Designing a nanobody against host attachment protein from Myxococcales bacterium FL481

Target, host attachment protein: MKLGNTWILVADASRGRILLQRRDGAALERVFTADFRNPGLEPGPTRRQQHQQRRTGPHSAARRDRSQRHAHAEFARELAGTLDQATHAAALDHIVLVAPPALLGEIRTHMSSPARGRVCAELHKDYVRMTDRELTRRLGDVLYFAPRPAV

Starting nanobody, numbered sequentially along the chain: QVQLVETGGGLVQAGGSLRLSCAASGRTSGINTMAWFRQAPGTEREFVALITNYGTTNYADSVKGRFVISRDNDKNMAYLQMNSLKSEDTAIYYCGARAGDIILFGGDPKQFDYWGQGTQVTVSS

Folding the sequences together gives this model.
Amino acid sequence: MKLGNTWILVADASRGRILLQRRDGAALERVFTADFRNPGLEPGPTRRQQHQQRRTGPHSAARRDRSQRHAHAEFARELAGTLDQATHAAALDHIVLVAPPALLGEIRTHMSSPARGRVCAELHKDYVRMTDRELTRRLGDVLYFAPRPAV
Amino acid sequence: QVQLVETGGGLVQAGGSLRLSCAASGRTSGINTMAWFRQAPGTEREFVALITNYGTTNYADSVKGRFVISRDNDKNMAYLQMNSLKSEDTAIYYCGARAGDIILFGGDPKQFDYWGQGTQVTVSS
Repeated sequence: MKLGNTWILVADASRGRILLQRRDGAALERVFTADFRNPGLEPGPTRRQQHQQRRTGPHSAARRDRSQRHAHAEFARELAGTLDQATHAAALDHIVLVAPPALLGEIRTHMSSPARGRVCAELHKDYVRMTDRELTRRLGDVLYFAPRPAV
Repeated sequence: QVQLVETGGGLVQAGGSLRLSCAASGRTSGINTMAWFRQAPGTEREFVALITNYGTTNYADSVKGRFVISRDNDKNMAYLQMNSLKSEDTAIYYCGARAGDIILFGGDPKQFDYWGQGTQVTVSS
């Protein structure tokens, strides 16, 4: 048996990152240099200005809600697709999902069966703002439970 | 503080079926996973199946396609439907539960916080 590489997806509706834990116990590494960002949900100052306009025109709240649900689903599909591609390429042995319940459920829905079979742990929390060191400590038991190869 | 009680064990002919039930009581709101393990004499406790509080399951290879785990969160119950039983399935079946924020899909008994007393399943040839 070989030591496995574990990919840890840490995400919320706005952004995410993927960390690699090698079986040698080293510190977590970034798999991609830039974070994943949800372009449909990027926060900005224009949302506060919309409330100040006191509009009487057509009510766009329902359209905005559908657009946000679409953006959430598209972001989850992108994250799942990244995990699917890494699974197909044999770049990972195990997956840990760290995300709020709604996003995590959407990610799992869009993952392939092989990638879902690699998920060894889930944490249903928004930990995007946690440092990589803090996340390493929080996930300690999870990061070492994977099947042990012959050493 | 959680108590688990298994019921539904007994004697059954090979090829037959049994349904095990596990009732959880006490502070059950923190349980994220319920599972079945089994132990035959002279062996270590073996993982059978688990189910999370949102319905995701995992099975040991030896029971896939024959056993179905389910749960009723409102009643704090987990069930194991065992079909196509074999003599190798003879064991004491234990219900286990895990609490906390981290959900683990592996079958390591050390990852479970609470255990029932077990129910005997005997499969005759």

Every structure and every effect on binding described here comes from computation rather than measurement.

Round 1. What happens with F105Q and Q111L, both in the nanobody's CDR3 loop? Result: the variant is predicted to bind far more weakly. Originally, Phe105 rests against the target's Val119 through Glu122 and forms a backbone hydrogen bond with Cys120, while the binder's Gln111 grazes the target's Phe145. The variant cannot be placed reliably, so its contacts are unknown and neither swap can be singled out. The starting design remains the baseline.

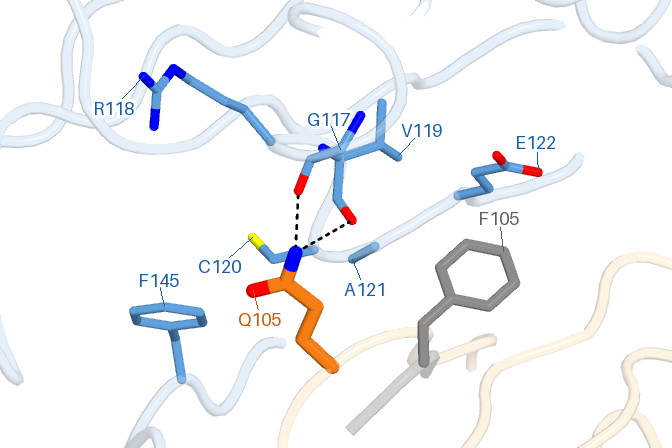
F105Q beside target residues Val119 to Glu122, with the old side chain gray, the new one orange and the target blue. In every panel, a dashed line is a polar contact in that particular model; the description keeps to bonds found in a majority of the models.

Round 2. How about T56L in CDR2, together with F105G? Result: this is expected to hurt badly. The binder's Thr56 only brushes the target's Arg108, whereas glycine at 105 removes a ring that lies across several target residues. Losing that ring is a plausible cause, though no dependable model of the complex emerges to confirm it.

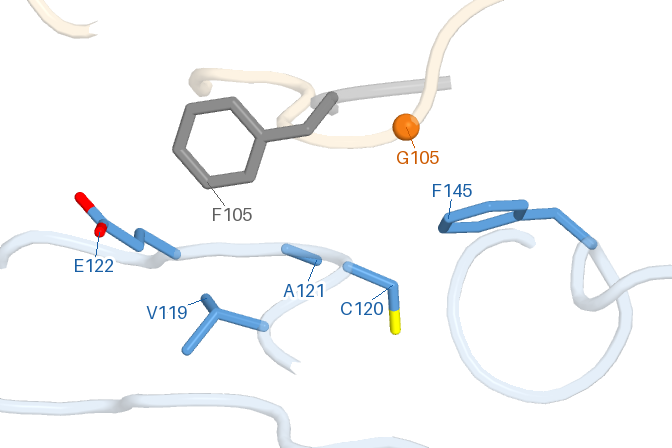
F105G, laid onto the baseline's pose, near target residues Val119 to Glu122.

Round 3. What do the CDR3 swaps G106H, P109E and Q111L do? Result: the nanobody is predicted to bind more weakly. Neither Gly106 nor Pro109 touches the target consistently, and Gln111 makes only glancing contact. Glycine and proline strongly influence loop shape, so replacing them may disturb CDR3, but the variant's position is too uncertain for contacts to explain the loss.

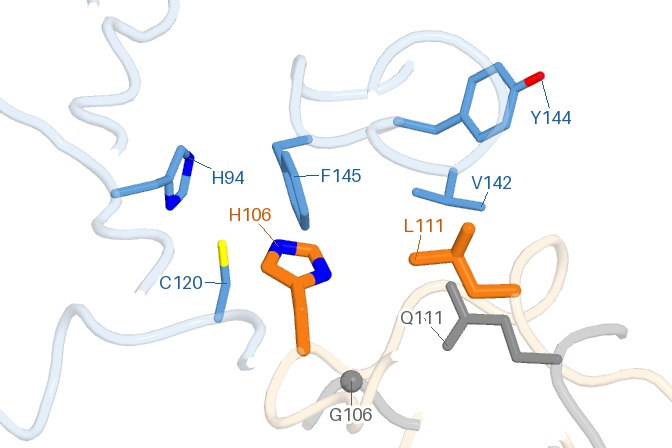
G106H and Q111L with the target's Cys120, Val142 and Phe145.

Round 4. What if F105Q and Q111L are combined with G106F? Result: the trio is expected to help, and it becomes the baseline. Where glycine had no stable contact, Phe106 nestles among the target's Cys120, Val142, Phe145, Ala146 and Pro147. Gln105 keeps the backbone bond to the target's Cys120 and adds a hydrogen bond to Glu122, while Leu111 settles against the target's Asp141 and Phe145. The binder's Asp108 and Lys110 also meet Phe145, and its Ile102 reaches the target's Leu139. Only G106F separates this variant from round 1, which suggests that a ring in this largely hydrophobic patch anchors the loop.

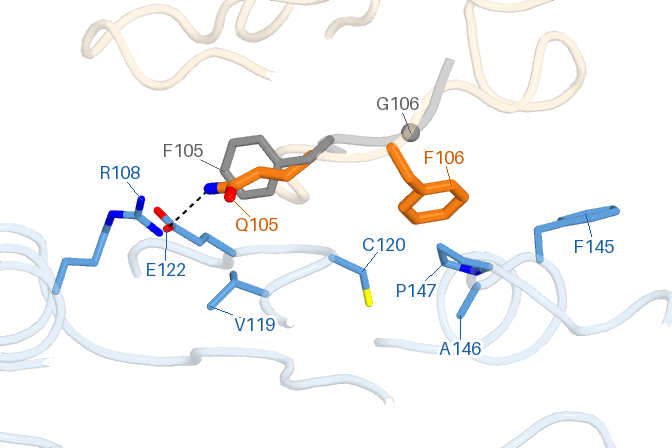
F105Q and G106F with the target's Cys120, Glu122 and Phe145 to Pro147.

Round 5. Does D108T, in CDR3, make a difference? Result: the design is predicted to bind more tightly, and the swap is carried forward. Both the old aspartate and the new threonine lean on the target's Phe145, so the contacts alone don't explain the gain. An uncharged side chain with a methyl group may simply be a better neighbour for an aromatic ring.

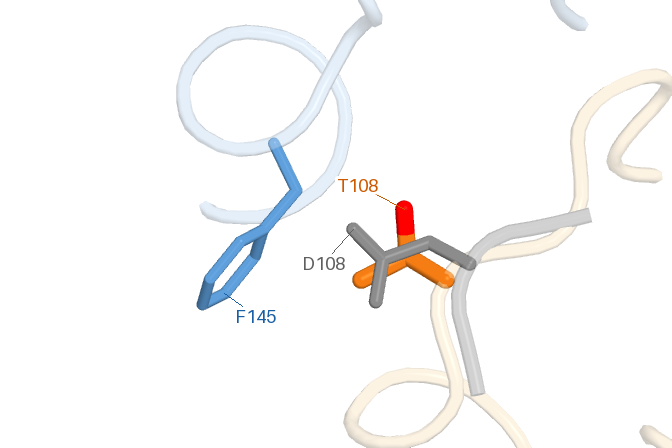
D108T next to the target's Phe145.

Round 6. How does L111Y fare? Result: it is expected to hurt a great deal. The binder's Leu111 sits against the target's Asp141 and Phe145, and with tyrosine there the nanobody has no trustworthy placement. A larger, more rigid side chain may fit poorly against this target helix.

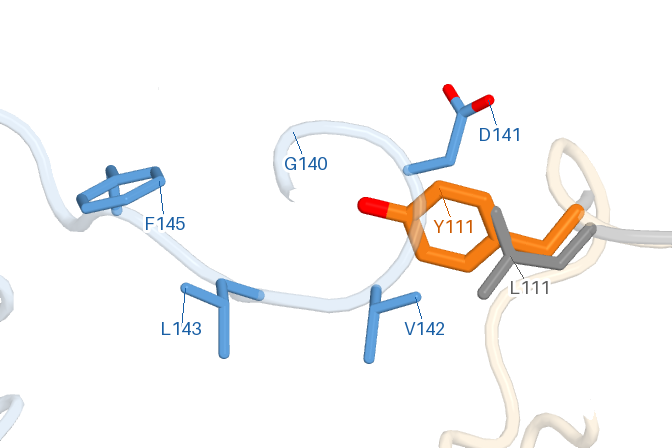
L111Y near the target's Asp141, Val142 and Phe145.

Round 7. And F106Y paired with L111S? Result: much weaker binding is predicted, so the round 5 baseline stands. One swap adds a hydroxyl to the ring lying by the target's Val142 and Phe145. The other replaces the leucine against Asp141 and Phe145 with a small polar residue. Both alter hydrophobic contacts, and without a reliable structure their effects cannot be separated.

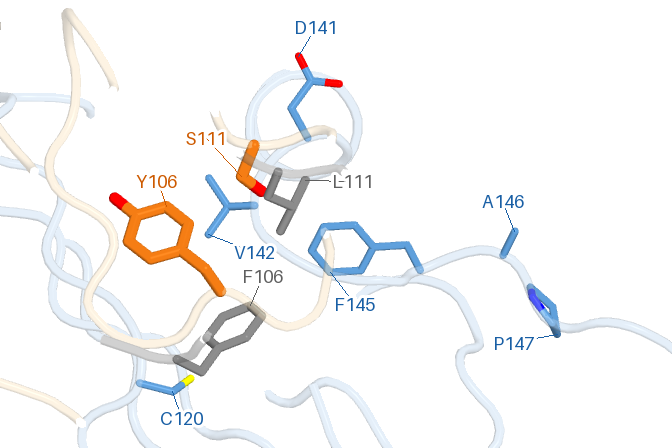
F106Y and L111S with the target's Cys120, Asp141, Val142 and Phe145.

Round 8. What about F106Y paired with T108Y? Result: this combination is expected to help and is the new baseline. Tyr106 keeps the phenylalanine's contacts and adds hydrogen bonds to the target backbone at Val142 and Ala146. Tyr108 lies against the target's Phe145, as threonine did. Elsewhere, the binder's Ile102 gains contact with the target's Arg138, and its Asp101 leaves the target's Leu123. The new hydrogen bonds are an appealing explanation, but neither swap is tested alone. Since Tyr106 is accommodated here, serine looks the likelier problem in round 7.

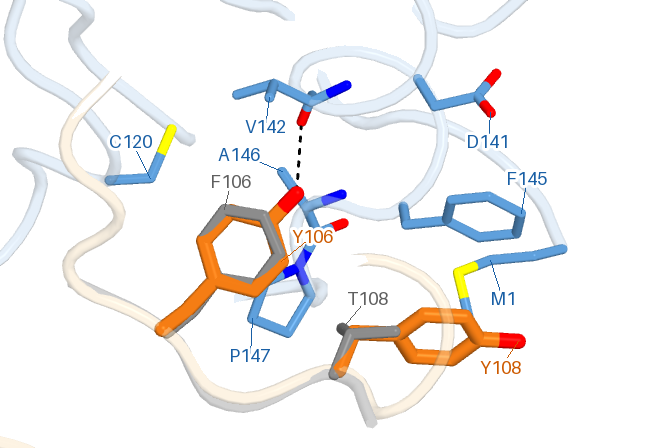
F106Y and T108Y with the target's Val142, Phe145, Ala146 and Pro147.

Round 9. What follows from Y54E in CDR2, plus R98S and D101E in CDR3? Result: the variant is predicted to bind far more weakly. In the baseline, Tyr54 hydrogen bonds to the target's Glu122 and touches His124, Arg98 skims the target's Val142, and Asp101 forms a salt bridge with the target's Arg138. The new complex is too uncertain to read. The swaps make the binder more negative, and repulsion between its Glu54 and the target's Glu122 is one possible cause.

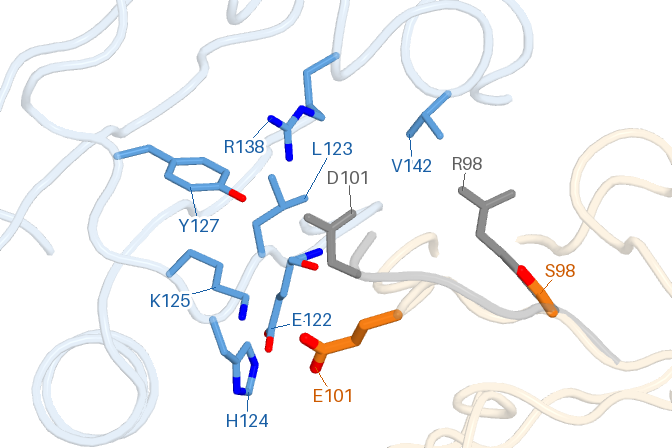
D101E and R98S, laid onto the baseline's pose, near the target's Lys125, Arg138 and Val142.

Round 10. What does L111R do on its own? Result: it is expected to hurt. Arginine still touches the target's Asp141 and hydrogen bonds to its backbone, but gives up leucine's contact with Phe145. The binder's Tyr106 also loses Phe145 and its bonds to the target's Val142 and Ala146, instead touching and hydrogen bonding to the target's His94. The new polar contacts apparently do not repay the loosened cluster around Phe145.

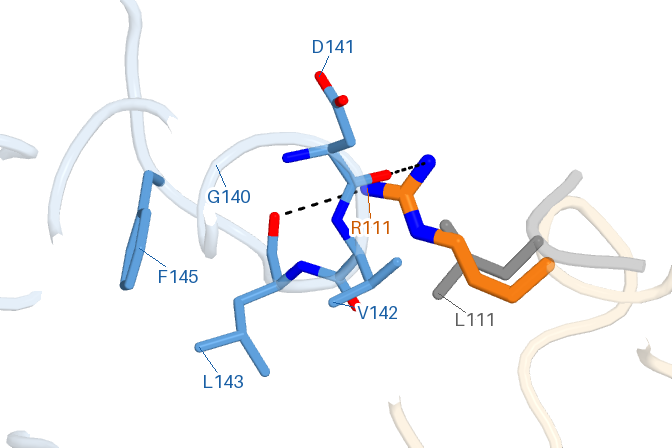
L111R beside the target's Asp141, Val142 and Phe145.

Round 11. How do Y54E, Y106S and L111Y work together? Result: the prediction is for much weaker binding. Glu54 puts a negative charge beside the target's Glu122, where tyrosine offered a hydrogen bond. Ser106 retains only the contact with the target's Cys120, and the binder's Leu104 comes off the target's Val142. There are gains: Tyr111 bonds to the target backbone at Tyr144 and Phe145, and Tyr108 does so at Pro147. They seem too little to offset the charge repulsion and the missing ring at 106.

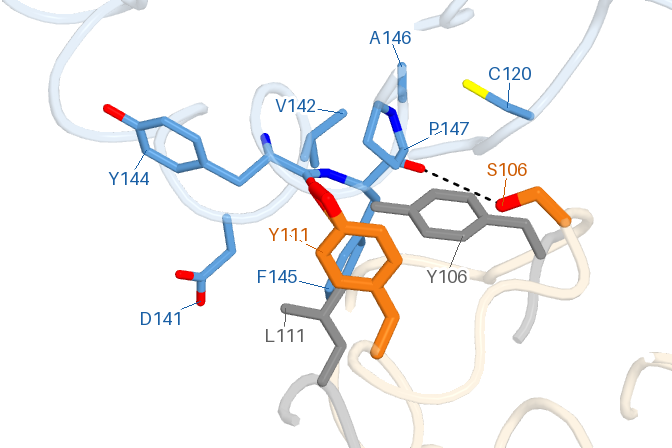
Y106S and L111Y with the target's Cys120, Tyr144, Phe145 and Pro147.

Round 12. What is the effect of D101A with Y106D? Result: the pair is expected to hurt severely. Ala101 touches the target's Leu123 but cannot make the salt bridge to Arg138, and Asp106 holds none of the tyrosine's contacts. The nanobody shifts, with its Tyr54 leaving the target's His124 and its Ile102 moving from the target's Leu123 and Arg138 to Glu122 and His124. A carboxylate probably suits the hydrophobic patch poorly, although the lost salt bridge may matter too.

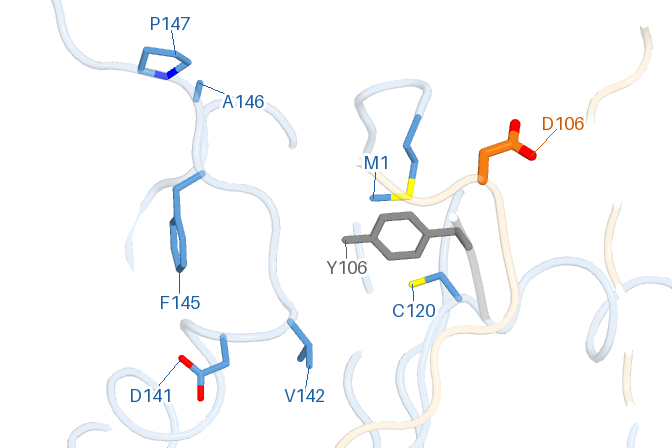
Y106D with the target's Cys120, Val142 and Phe145 to Pro147.

Round 13. What happens when I103F and L104F go into CDR3? Result: this design is predicted to bind much more weakly. Like isoleucine, Phe103 pairs its backbone with the target's Glu122 and rests on His124. Phe104 extends leucine's contact with the target's Val142 to Ala121 and Phe145. However, the binder's Ile102 loses the target's Arg138 and Leu139, and its Gln105 no longer packs against the target's Cys120. The bulkier rings may displace their neighbours.

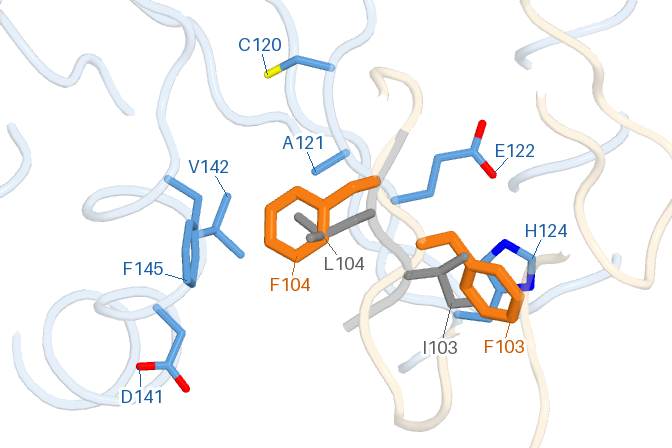
I103F and L104F with the target's Ala121, Glu122, His124 and Val142.

Round 14. How about Q105F, Y106F and Y108D, each a residue seen earlier at its position? Result: together they are expected to hurt greatly. The swaps remove the side-chain groups that can hydrogen bond to the target's Glu122, Val142 and Ala146, and return a charge to the position beside Phe145. No convincing complex is modelled, so the blame cannot be divided. Each residue belonged to an earlier baseline, but that does not make the combination favorable.

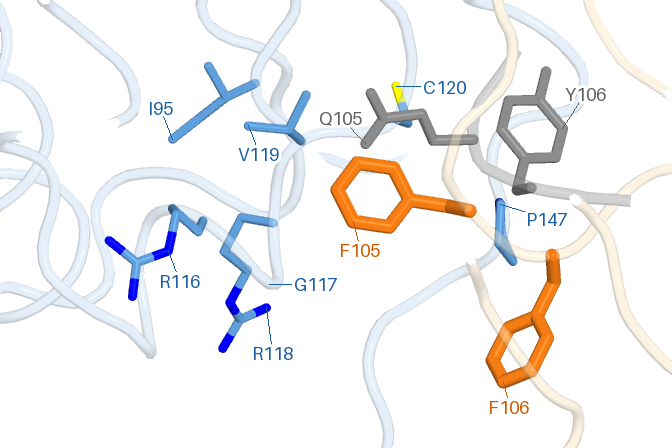
Y106F and Q105F, laid onto the baseline's pose, near the target's Val119, Cys120 and Pro147.

Round 15. Does I103M change anything? Result: the nanobody is predicted to bind far more weakly. Methionine preserves isoleucine's backbone bond to the target's Glu122 and its contact with His124. The binder's Tyr106 loses its bond to the target's Ala146, while its Gln105 gains contact with the target's Val119. These small changes hardly explain so large a drop. Perhaps isoleucine, branched close to the backbone, better holds the extended shape needed to pair with a strand.

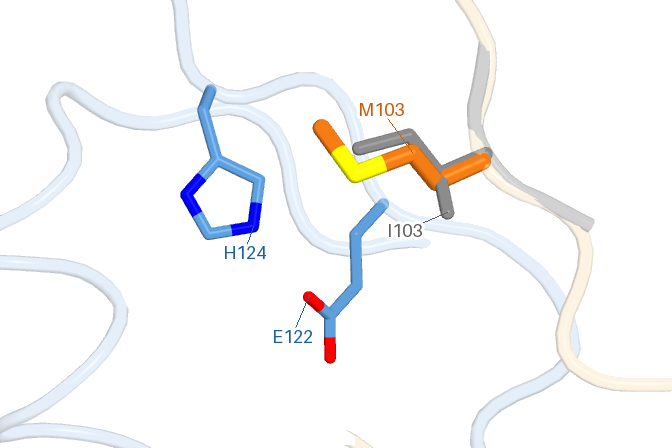
I103M beside the target's Glu122 and His124.

Round 16. What does L104F do alone? Result: it is expected to hurt considerably. The ring keeps leucine's contact with the target's Val142 and adds Ala121, and the binder's Gln105 gains a hydrogen bond to the target's Arg108. But Ile102 again parts from the target's Arg138 and Leu139, and Ile103 from the target's His124. As in round 13, extra bulk at 104 seems to lever nearby loop residues off the surface.

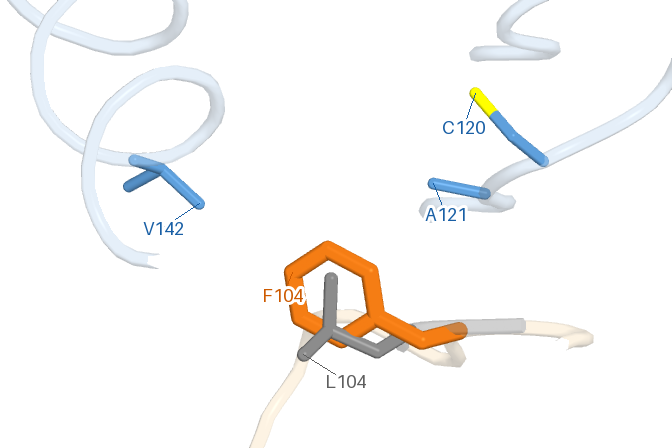
L104F with the target's Cys120, Ala121 and Val142.

Round 17. What about Q105W? Result: far weaker binding is predicted, and the baseline stays. Gln105 pairs its backbone with the target's Cys120 and hydrogen bonds to Glu122. Tryptophan trades that flexible amide for a large ring system that may not fit, though the variant's placement is too doubtful to tell.

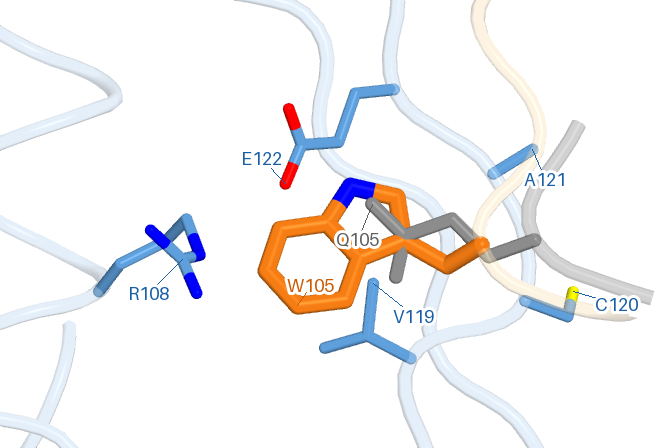
Q105W near the target's Arg108 and Val119 to Glu122.

The best design overall comes from round 8 and carries F105Q, G106Y, D108Y and Q111L relative to the start. It is predicted to bind far more tightly than the starting nanobody, with moderate confidence in the modelled interface.

Its sequence: QVQLVETGGGLVQAGGSLRLSCAASGRTSGINTMAWFRQAPGTEREFVALITNYGTTNYADSVKGRFVISRDNDKNMAYLQMNSLKSEDTAIYYCGARAGDIILQYGYPKLFDYWGQGTQVTVSS

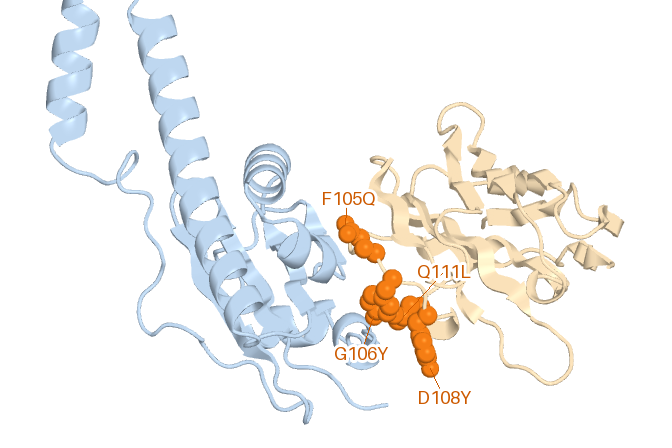
The whole final complex, with the target pale blue, the binder pale orange and side chains that differ from the start as orange spheres.

So what does this target want from a binder? The predictions favor a CDR3 that both follows the target's Cys120 to His124 stretch and surrounds its Phe145. The clearest preference is for an aromatic ring at binder position 106, where phenylalanine fills the hydrophobic patch and tyrosine can also bond to the target backbone. Leucine at 111 and an uncharged threonine or tyrosine at 108 complete that cluster, alongside Lys110.

Along the target strand, the models favor keeping the binder's Ile102, Ile103 and Leu104, with backbone hydrogen bonds from positions 103 and 105. Glutamine suits 105 when the ring at 106 is present. The best design also keeps the hydrogen bond from Tyr54 to the target's Glu122 and the salt bridge from Asp101 to the target's Arg138, though neither is tested alone.

Single swaps argue against methionine at binder position 103, phenylalanine at 104, tryptophan at 105, and tyrosine or arginine at 111. Combined swaps suggest, less firmly, avoiding an acid at 54, serine or aspartate at 106, and serine at 111. In these predictions, a new contact seldom pays when it costs the packing the loop already has.